# Antibody variants against a DUF2158 domain-containing protein

A protein surface that mixes exposed hydrophobic side chains with polar and charged ones poses a double problem: a binder must cover the former without stripping the latter of water and leaving them unpaired. The site examined here, on the strands and adjoining loops of a DUF2158 domain-containing protein from Gammaproteobacteria, was of this kind.

Target sequence: MILDRKPIYQIGDIVKLNSGGPEMVIFKATSPAKRPFDFTGNYQCQWFAGQKLESAKFAEASLTLISRKID

Starting antibody Fv: VH: EVQLVQSGAEVKKPGSSVKVSCKASGGNFRKLVISWVRQAPGQGLEWMGGIIPKYGTTNYAQKFQGRVTITADESTSTAYMELSSLRSEDTAVYYCARNLLFEFGEVIWGQGTLVTVSS VL: NFMLTQPHSVSESPGKTVTISCTRSSGSIGDLFVYWYQQRPGSAPTTVIYRYSRRPSGVPDRFSGSIDSSSNSASLTISGLKTEDEADYYCQSYGDNTISLVFGGGTKLTVL

The predicted pose of the binder on its target:
């Protein structure tokens, strides 16, 4: 069964992996090219390792919210 | 209110270097990603590289690796792009542009700096 | 890396609608944000679309952005064309991170 998903995180949220590791920013909720606003359950996250900016995709269920910037 | 103001036009000889400045005002310089983009006469926009001033993190287009150096001075809220070993094909308008780091909003562009390389 | 391909030129009459395409050569168009810039002759570019479809304050709602997975492309659509829309238009996306940018080759829009 495919569930209709809505993202619980938004661009700019600071998250971390449940297993530990660095704080990361949500860059984008990943979607299929056919449906750019359909949520696949994954996010592109970015973080700094020293001065190096790293990027990777992670499942929503593997993340914990650390902070949210309020506009 | 948010502005990027670049240094003035320059005429350079082949083999020399040019350093273009880009002063940001109306915001928090540490929150920016500053990009350098050039445009040769009649040509499209070409990304050269960029910097995140808060971390000093740089990234350069492969075409310019070894010839371009991008720096930032937080005390003056100014980014710099230096291009060395200039050739006639480096004649272009050089733009700086900025976005807020990780906010992905409207990009603000500087007015451009014409650099002419001729003998 | 990938390329963003735009038509070299498009033209259309005042009052009509034009669509400018931006096709990504590899990877998904939907994985990374797409921006659109307008550049009038002699001027710096200005943002008309960010994050696929968002308009900055002051940009008319006749400018819209979209993406299409079947063609792996983004599109800028300008309805109700005005002569002032005559300009060069560039799409832009990101490379491997937020610093690395990829520009399309640009499209000259002529309003006849």
């Amino acid at each position: 069964m495919i569930l209709d998903r809505k993202p619980i995180y938004q661009i700019g949220d600071i998250v971390k992996l449940n297993s530990g590791g660095p704080e990361m920013v949500i860059f984008k909720a990943t979607s299929p090219a056919k449906r750019p606003f359909d949520f696949t359950g994954n996010y592109q996250c970015q973080w700094f390792a020293g001065q190096k900016l790293e990027s990777a995709k992670f499942a929503e269920a593997s993340l914990t919210l650390i902070s949210r910037k309020i506009d | 209110e948010v502005q990027l103001v670049q240094s003035g036009a320059e005429v350079k000889k082949p083999g020399s270097s040019v350093k273009v400045s880009c002063k940001a005002s109306g915001g928090n310089f540490r929150k920016l990603v500053i990009s350098w983009v050039r445009q040769a006469p009649g040509q499209g926009l070409e990304w050269m590289g960029g910097i995140i001033p808060k971390y000093g993190t740089t990234n350069y287009a492969q075409k310019f690796q070894g010839r371009v150096t991008i720096t930032a001075d937080e005390s003056t809220s100014t980014a710099y792009m230096e291009l060395s070993s200039l050739r006639s094909e480096d004649t272009a308008v050089y733009y700086c542009a900025r976005n807020l780091l990780f906010e992905f909003g409207e990009v603000i562009w500087g007015q451009g700096t014409l650099v002419t390389v001729s003998s | 890396n990938f390329m963003l391909t735009q038509p070299h030129s498009v033209s259309e009459s005042p009052g009509k609608t034009v669509t400018i395409s931006c096709t990504r050569s590899s990877g998904s168009i939907g994985d990374l944000f797409v921006y659109w810039y307008q550049q009038r002759p002699g001027s710096a570019p200005t943002t008309v679309i960010y994050r696929y479809s968002r308009r900055p304050s002051g940009v008319p709602d006749r400018f819209s952005g979209s993406i299409d997975s079947s063609s792996n492309s983004a599109s800028l659509t300008i309805s109700g064309l005005k002569t002032e829309d005559e300009a060069d238009y560039y799409c832009q996306s990101y490379g491997d991170n937020t610093i690395s940018l990829v520009f399309g080759g640009g499209t000259k829009l002529t309003v006849l």

All structures and effects on binding were computed predictions, not measurements. HC and LC mark the antibody's heavy and light chains, each numbered sequentially. Each variant was compared with the parent sequence, the best design at that point.

## 1. HC I52V + HC Y55A

The HC I52V + HC Y55A variant was predicted to bind about as well as the parent sequence, which was retained. Both CDR-H2 positions still lay against target F48 with smaller side chains, although the backbone hydrogen bond from HC 55 to target Q51 disappeared. New contacts may have compensated: HC L101 with target F48, HC F104 with target G12, and LC R54 with target D71.

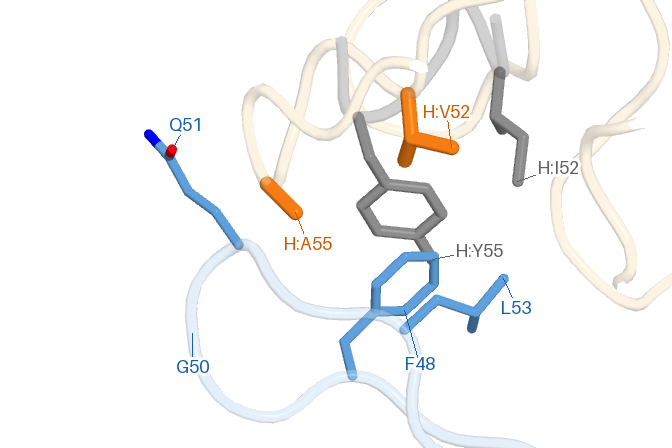
HC I52V and HC Y55A near target F48 and Q51, with old side chains gray, new ones orange and target residues blue. Dashes in these pictures mark polar contacts in a single prediction; only those that persist from model to model count as bonds in the text.

## 2. HC F102M

The HC F102M mutation compromised predicted affinity. In CDR-H3, HC F102 had rested on target V25 and F48. Flexible methionine may have replaced the flat ring poorly, but the variant could not be placed reliably on the target, so its contacts were unknown.

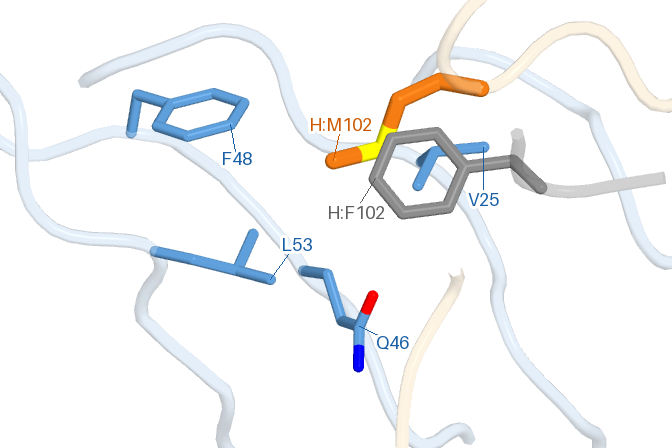
HC F102M beside target V25, Q46, F48 and L53.

## 3. LC I29L + LC D96P

Combining LC I29L + LC D96P impaired modelled binding. LC I29 in CDR-L1 had made no consistent target contact, and LC D96 in CDR-L3 had only grazed target S55. No dependable complex emerged. Either mutation might have altered a loop's shape, but the contacts did not explain the loss.

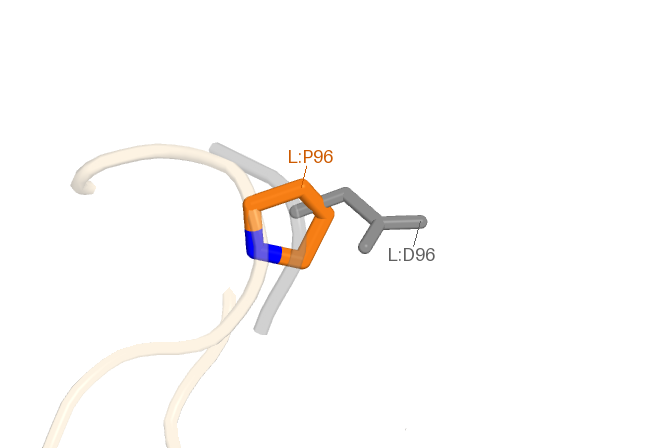
LC D96P, with no target residue near enough to show.

## 4. HC Y55W

When HC Y55W was introduced, predicted binding weakened. The tyrosine had leaned on target F48 while its backbone hydrogen-bonded to target Q51. The larger indole may have been hard to accommodate there, although the variant's binding geometry was too uncertain to confirm this.

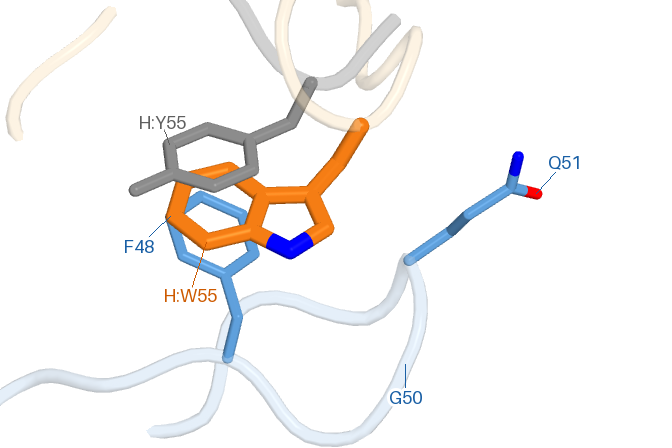
HC Y55W near target F48, G50 and Q51.

## 5. LC R51N + LC D96Y

The binder with LC R51N + LC D96Y was expected to bind less tightly than the parent sequence. LC R51 in CDR-L2 had lacked a stable target partner, and LC D96 had just brushed target S55. Both mutations removed a charge, but without a reliable model of the complex, the cause remained open.

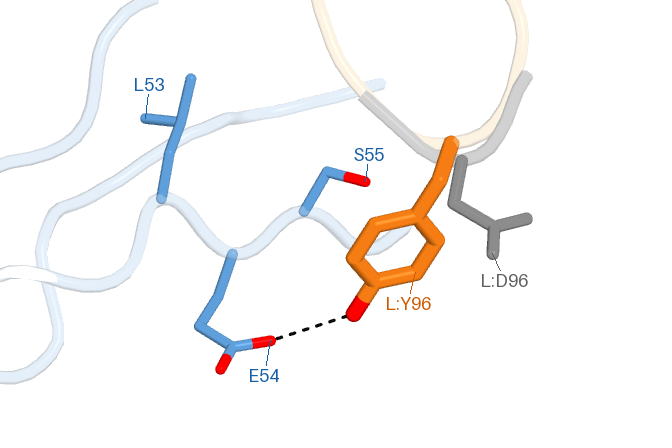
LC D96Y beside target L53, E54 and S55.

## 6. HC Y55W + LC D31Q

The HC Y55W + LC D31Q variant was predicted to bind worse. HC Y55 had engaged target F48 and Q51, and LC D31 in CDR-L1 had sat at the fringe of target K28 and S31. The new contacts could not be assigned. Because the tryptophan had been unfavorable alone, the result said little about the glutamine.

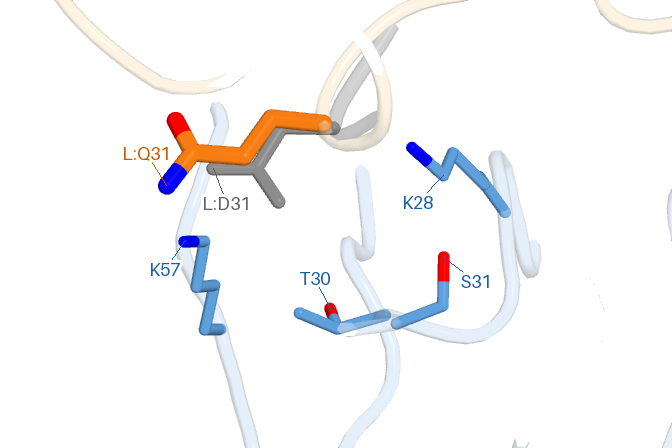
LC D31Q near target K28 and S31, with the variant superimposed on the earlier design's pose.

## 7. HC F104M

The HC F104M mutation lowered computed affinity. This CDR-H3 phenylalanine had covered target I11 and F27, whereas the methionine variant found no well-defined placement. Hydrophobicity alone was apparently insufficient, suggesting that the ring's breadth and rigidity suited this patch.

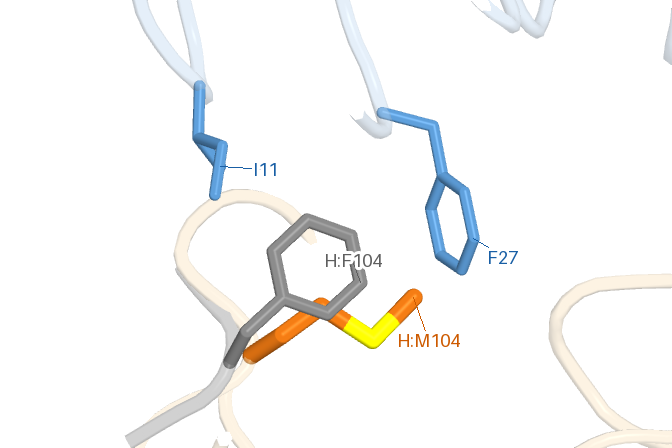
HC F104M beside target I11 and F27, with the variant overlaid on the earlier design's pose.

## 8. HC I52V + LC D31T

Pairing HC I52V + LC D31T greatly improved predicted binding, and this variant became the parent sequence. HC V52 stayed on target F48, while LC T31 settled against target K28, which the aspartate had scarcely reached. Threonine's methyl group may suit the aliphatic stem of that lysine.

HC L101, HC F104 and LC R54 gained contacts with target F48, G12 and D71, respectively. The same gains had brought no net benefit in variant 1, which hinted at a role for LC D31T, but neither mutation was tested alone.

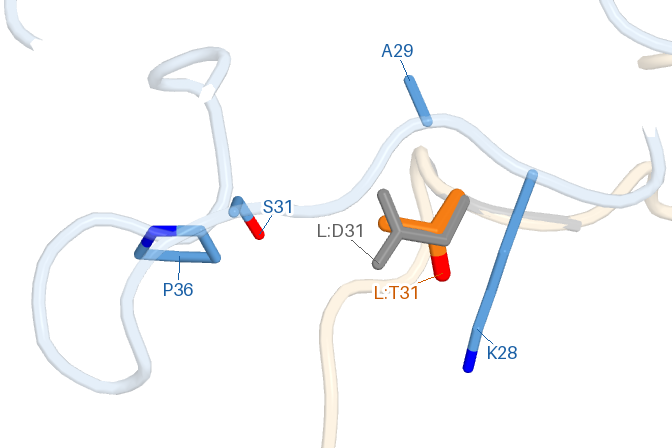
LC D31T near target K28, S31 and P36, with the old binder superimposed on the new pose.

## 9. LC L32Y

With LC L32Y introduced, modelled binding weakened. Both leucine and tyrosine at this CDR-L1 position met target F27 and K28, but HC F104 lost its contact with target I11. The bulkier ring may have disturbed the heavy chain's fit on the patch that the two chains shared.

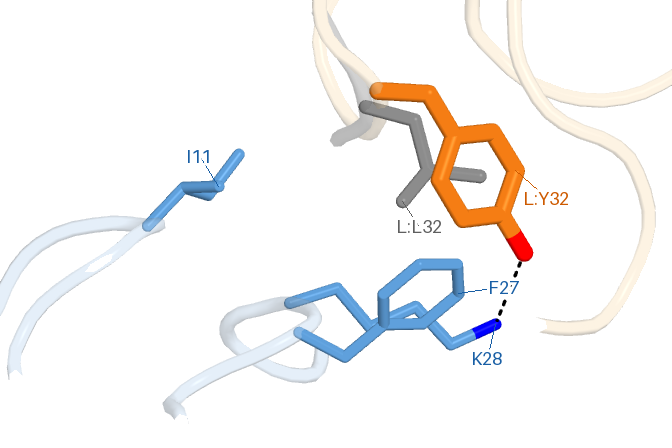
LC L32Y beside target I11, F27 and K28.

## 10. LC D96N

The binder with LC D96N was expected to bind about as tightly as the parent sequence and was not carried forward. LC D96 by now hydrogen-bonded to target Q46 through its backbone, and asparagine preserved that bond, consistent with the charge mattering little. An added contact between LC N72 and target F37 brought no evident advantage.

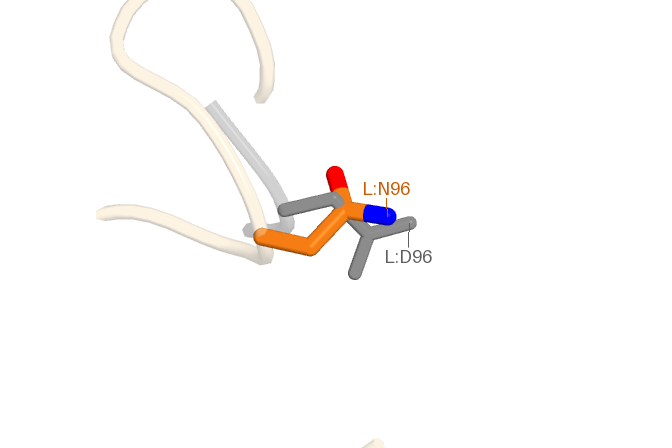
LC D96N, with no target residue within drawing range.

## 11. HC Y55L + LC F33K

The HC Y55L + LC F33K variant was predicted to bind far worse. HC L55 remained on target F48 and made a backbone hydrogen bond to target Q51 that the parent sequence now lacked. LC K33, like the phenylalanine, touched target I11, but neighboring LC L32 lost target F27. A charge beside this hydrophobic patch was a plausible cost, although the two mutations were not separated.

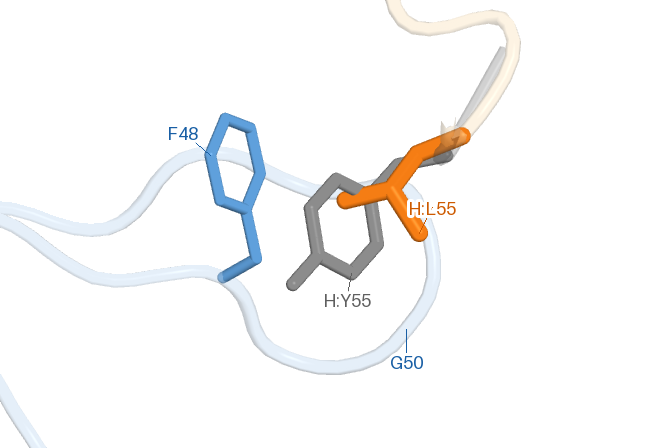
HC Y55L near target F48 and G50.

## 12. HC F102L + LC I99T

The HC F102L + LC I99T mutations reduced predicted affinity. HC L102 kept target V25 and F48 but lost target I14, and LC T99 only skimmed target L53, against which isoleucine had packed. HC F104 moved from target I11 and G12 to target V25, while LC T31 gained target F27 and LC F33 gained target G12. These rearrangements apparently failed to replace the lost nonpolar packing.

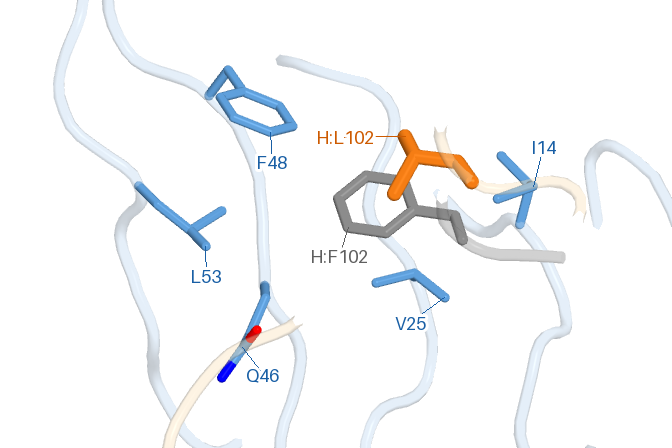
HC F102L among target I14, V25 and F48.

## 13. LC S28L + LC N97D

Together, LC S28L + LC N97D impaired computed binding. LC 28 still adjoined target P36, and LC 97 still adjoined target L53, so the contacts offered no explanation. Desolvating a carboxylate beside the target leucine could have been costly, but LC S28L could also have contributed.

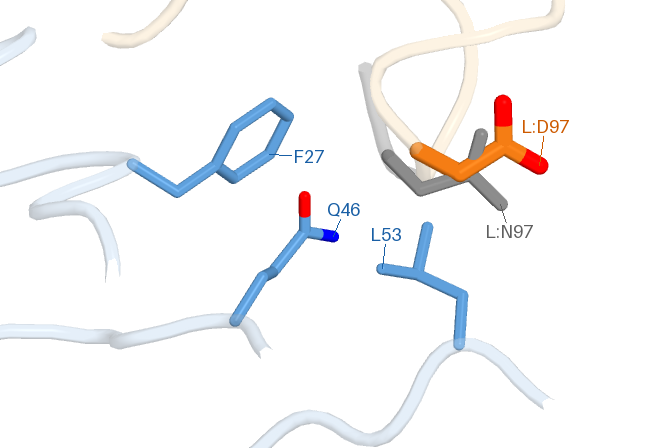
LC N97D near target F27, Q46 and L53.

## 14. LC I29V + LC T98Y

When LC I29V + LC T98Y were introduced, predicted binding stayed about the same, and the parent sequence was kept. LC V29 gave up a marginal contact with target F37. In CDR-L3, LC Y98 retained the backbone hydrogen bond to target Q46 but not threonine's contact with target F27. The salt bridge from HC E103 to target K69 also vanished. Why these losses were tolerated was unclear.

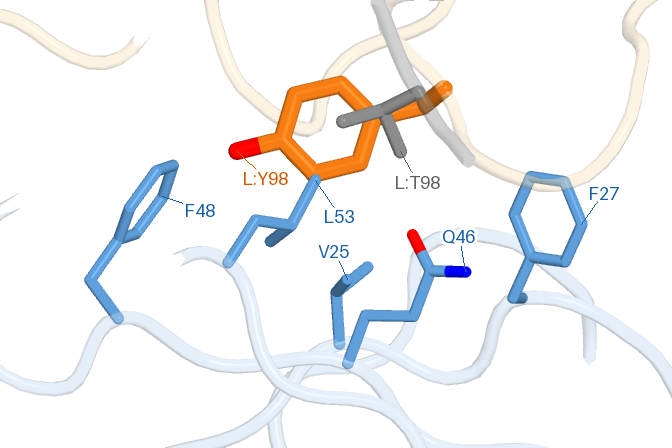
LC T98Y beside target F27, Q46 and L53.

## 15. LC T98L

The binder with LC T98L was expected to bind more tightly than the parent sequence, which it replaced. Leucine preserved both the contact with target F27 and the backbone hydrogen bond to target Q46, and it also reached target L53. Its nonpolar side chain seemed well shaped to bridge the two hydrophobic residues, which neither threonine nor tyrosine had done.

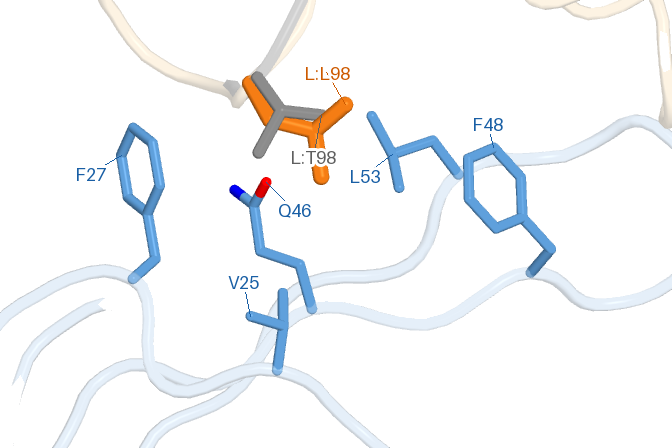
LC T98L with target F27, Q46 and L53.

## 16. HC F102N + LC F33H

The HC F102N + LC F33H variant was predicted to bind better and became the parent sequence. HC N102 held on to target I14 and V25 but relinquished target F48, while LC H33 kept a ring against target I11. No added contact accounted for the gain. Smaller, more polar side chains may have fitted these positions more comfortably, but neither mutation could be credited individually.

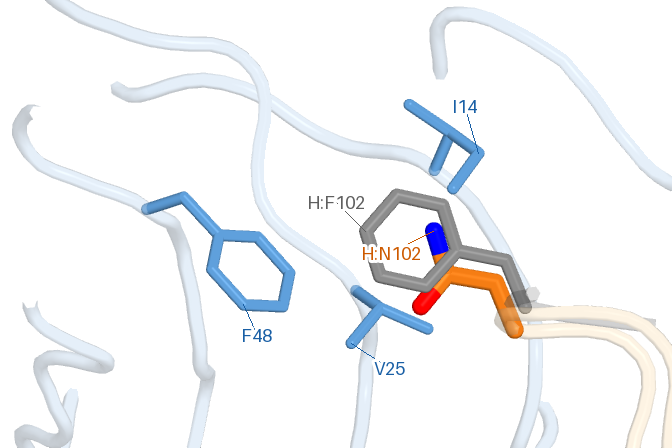
HC F102N beside target I14, V25 and F48.

## 17. HC N102I

The HC N102I mutation severely compromised predicted affinity. Isoleucine contacted target I14 and V25 just as asparagine had, and LC L98 even gained target V25 and Q46, so the contacts did not explain the drop. Asparagine may support a CDR-H3 conformation that a β-branched residue disfavors.

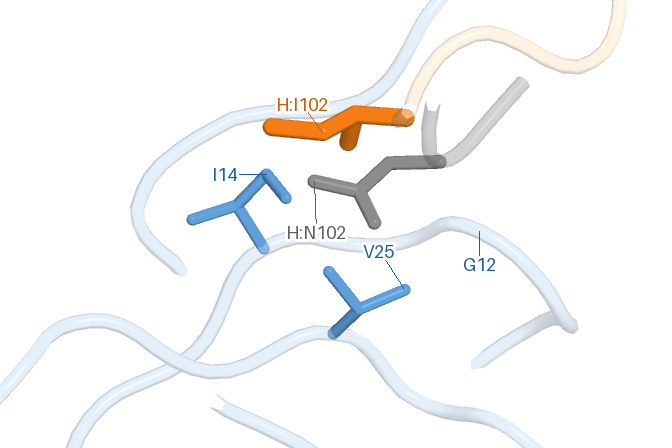
HC N102I near target G12, I14 and V25.

## 18. HC N102G + LC L98I

Combining HC N102G + LC L98I sharply impaired modelled binding. Glycine gave up asparagine's packing against target I14 and V25, leaving only faint contact with target G12 and V25. LC I98 retained target F27 and the backbone bond to target Q46, but exchanged target L53 for V25 and F48. A looser CDR-H3, the lost bridge to target L53, or both could have been responsible.

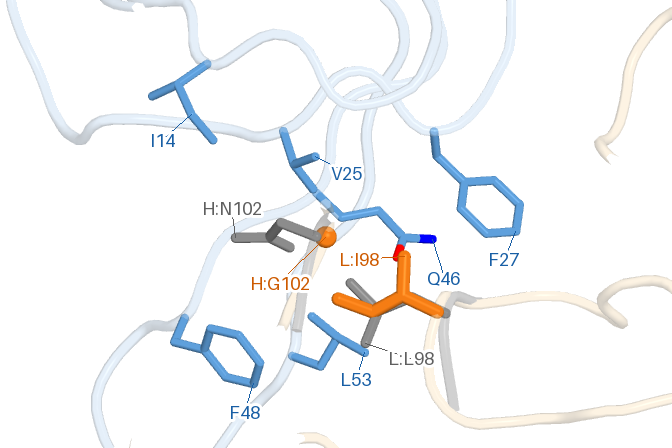
HC N102G and LC L98I with target I14, V25, F27, F48 and L53.

## The best design

Variant 16 ranked highest overall, with a confidently modelled interface and far better predicted binding than the starting antibody. It carried HC I52V + HC F102N + LC D31T + LC F33H + LC T98L.

Final sequence: VH: EVQLVQSGAEVKKPGSSVKVSCKASGGNFRKLVISWVRQAPGQGLEWMGGIVPKYGTTNYAQKFQGRVTITADESTSTAYMELSSLRSEDTAVYYCARNLLNEFGEVIWGQGTLVTVSS VL: NFMLTQPHSVSESPGKTVTISCTRSSGSIGTLHVYWYQQRPGSAPTTVIYRYSRRPSGVPDRFSGSIDSSSNSASLTISGLKTEDEADYYCQSYGDNLISLVFGGGTKLTVL

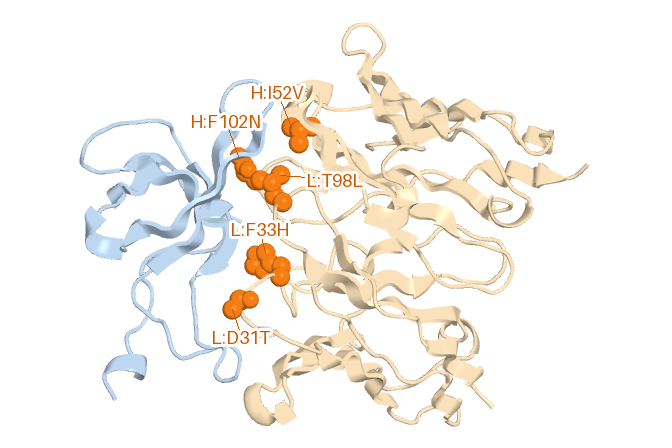
The whole final complex, with the target pale blue, the binder pale orange and side chains that differ from the start as orange spheres.

## What the target wants from a binder

The predictions favored well-fitted nonpolar coverage of target I11, F27, F48 and L53. Around target I11 and F27, this meant phenylalanine at HC 104, leucine at LC 32 and a ring at LC 33, supported by LC Y94. Leucine at LC 98 linked target F27 to L53, which LC N97 and LC I99 also covered. HC V52, Y55, T57 and L101 surrounded target F48.

Compact polar residues also featured in the favored design: threonine at LC 31 against target K28, and asparagine at HC 102 despite its hydrophobic neighbors, target I14 and V25. Hydrogen bonds joined the backbone of LC 96 and LC 98 to target Q46, and HC T57 to the backbone of target Q51. HC E103 paired with target K69, and LC R51 and R54 with target D71, although the value of these salt bridges was not isolated.

The predictions argued against tryptophan at HC 55, tyrosine at LC 32, methionine at HC 102 or HC 104, and especially isoleucine at HC 102. Less certainly, because they appeared only in double mutants, glycine at HC 102 and charges beside hydrophobic target residues, as at LC 33 and LC 97, were also disfavored. Overall, they favored matching side-chain shape to each position over simply adding bulk or hydrophobicity.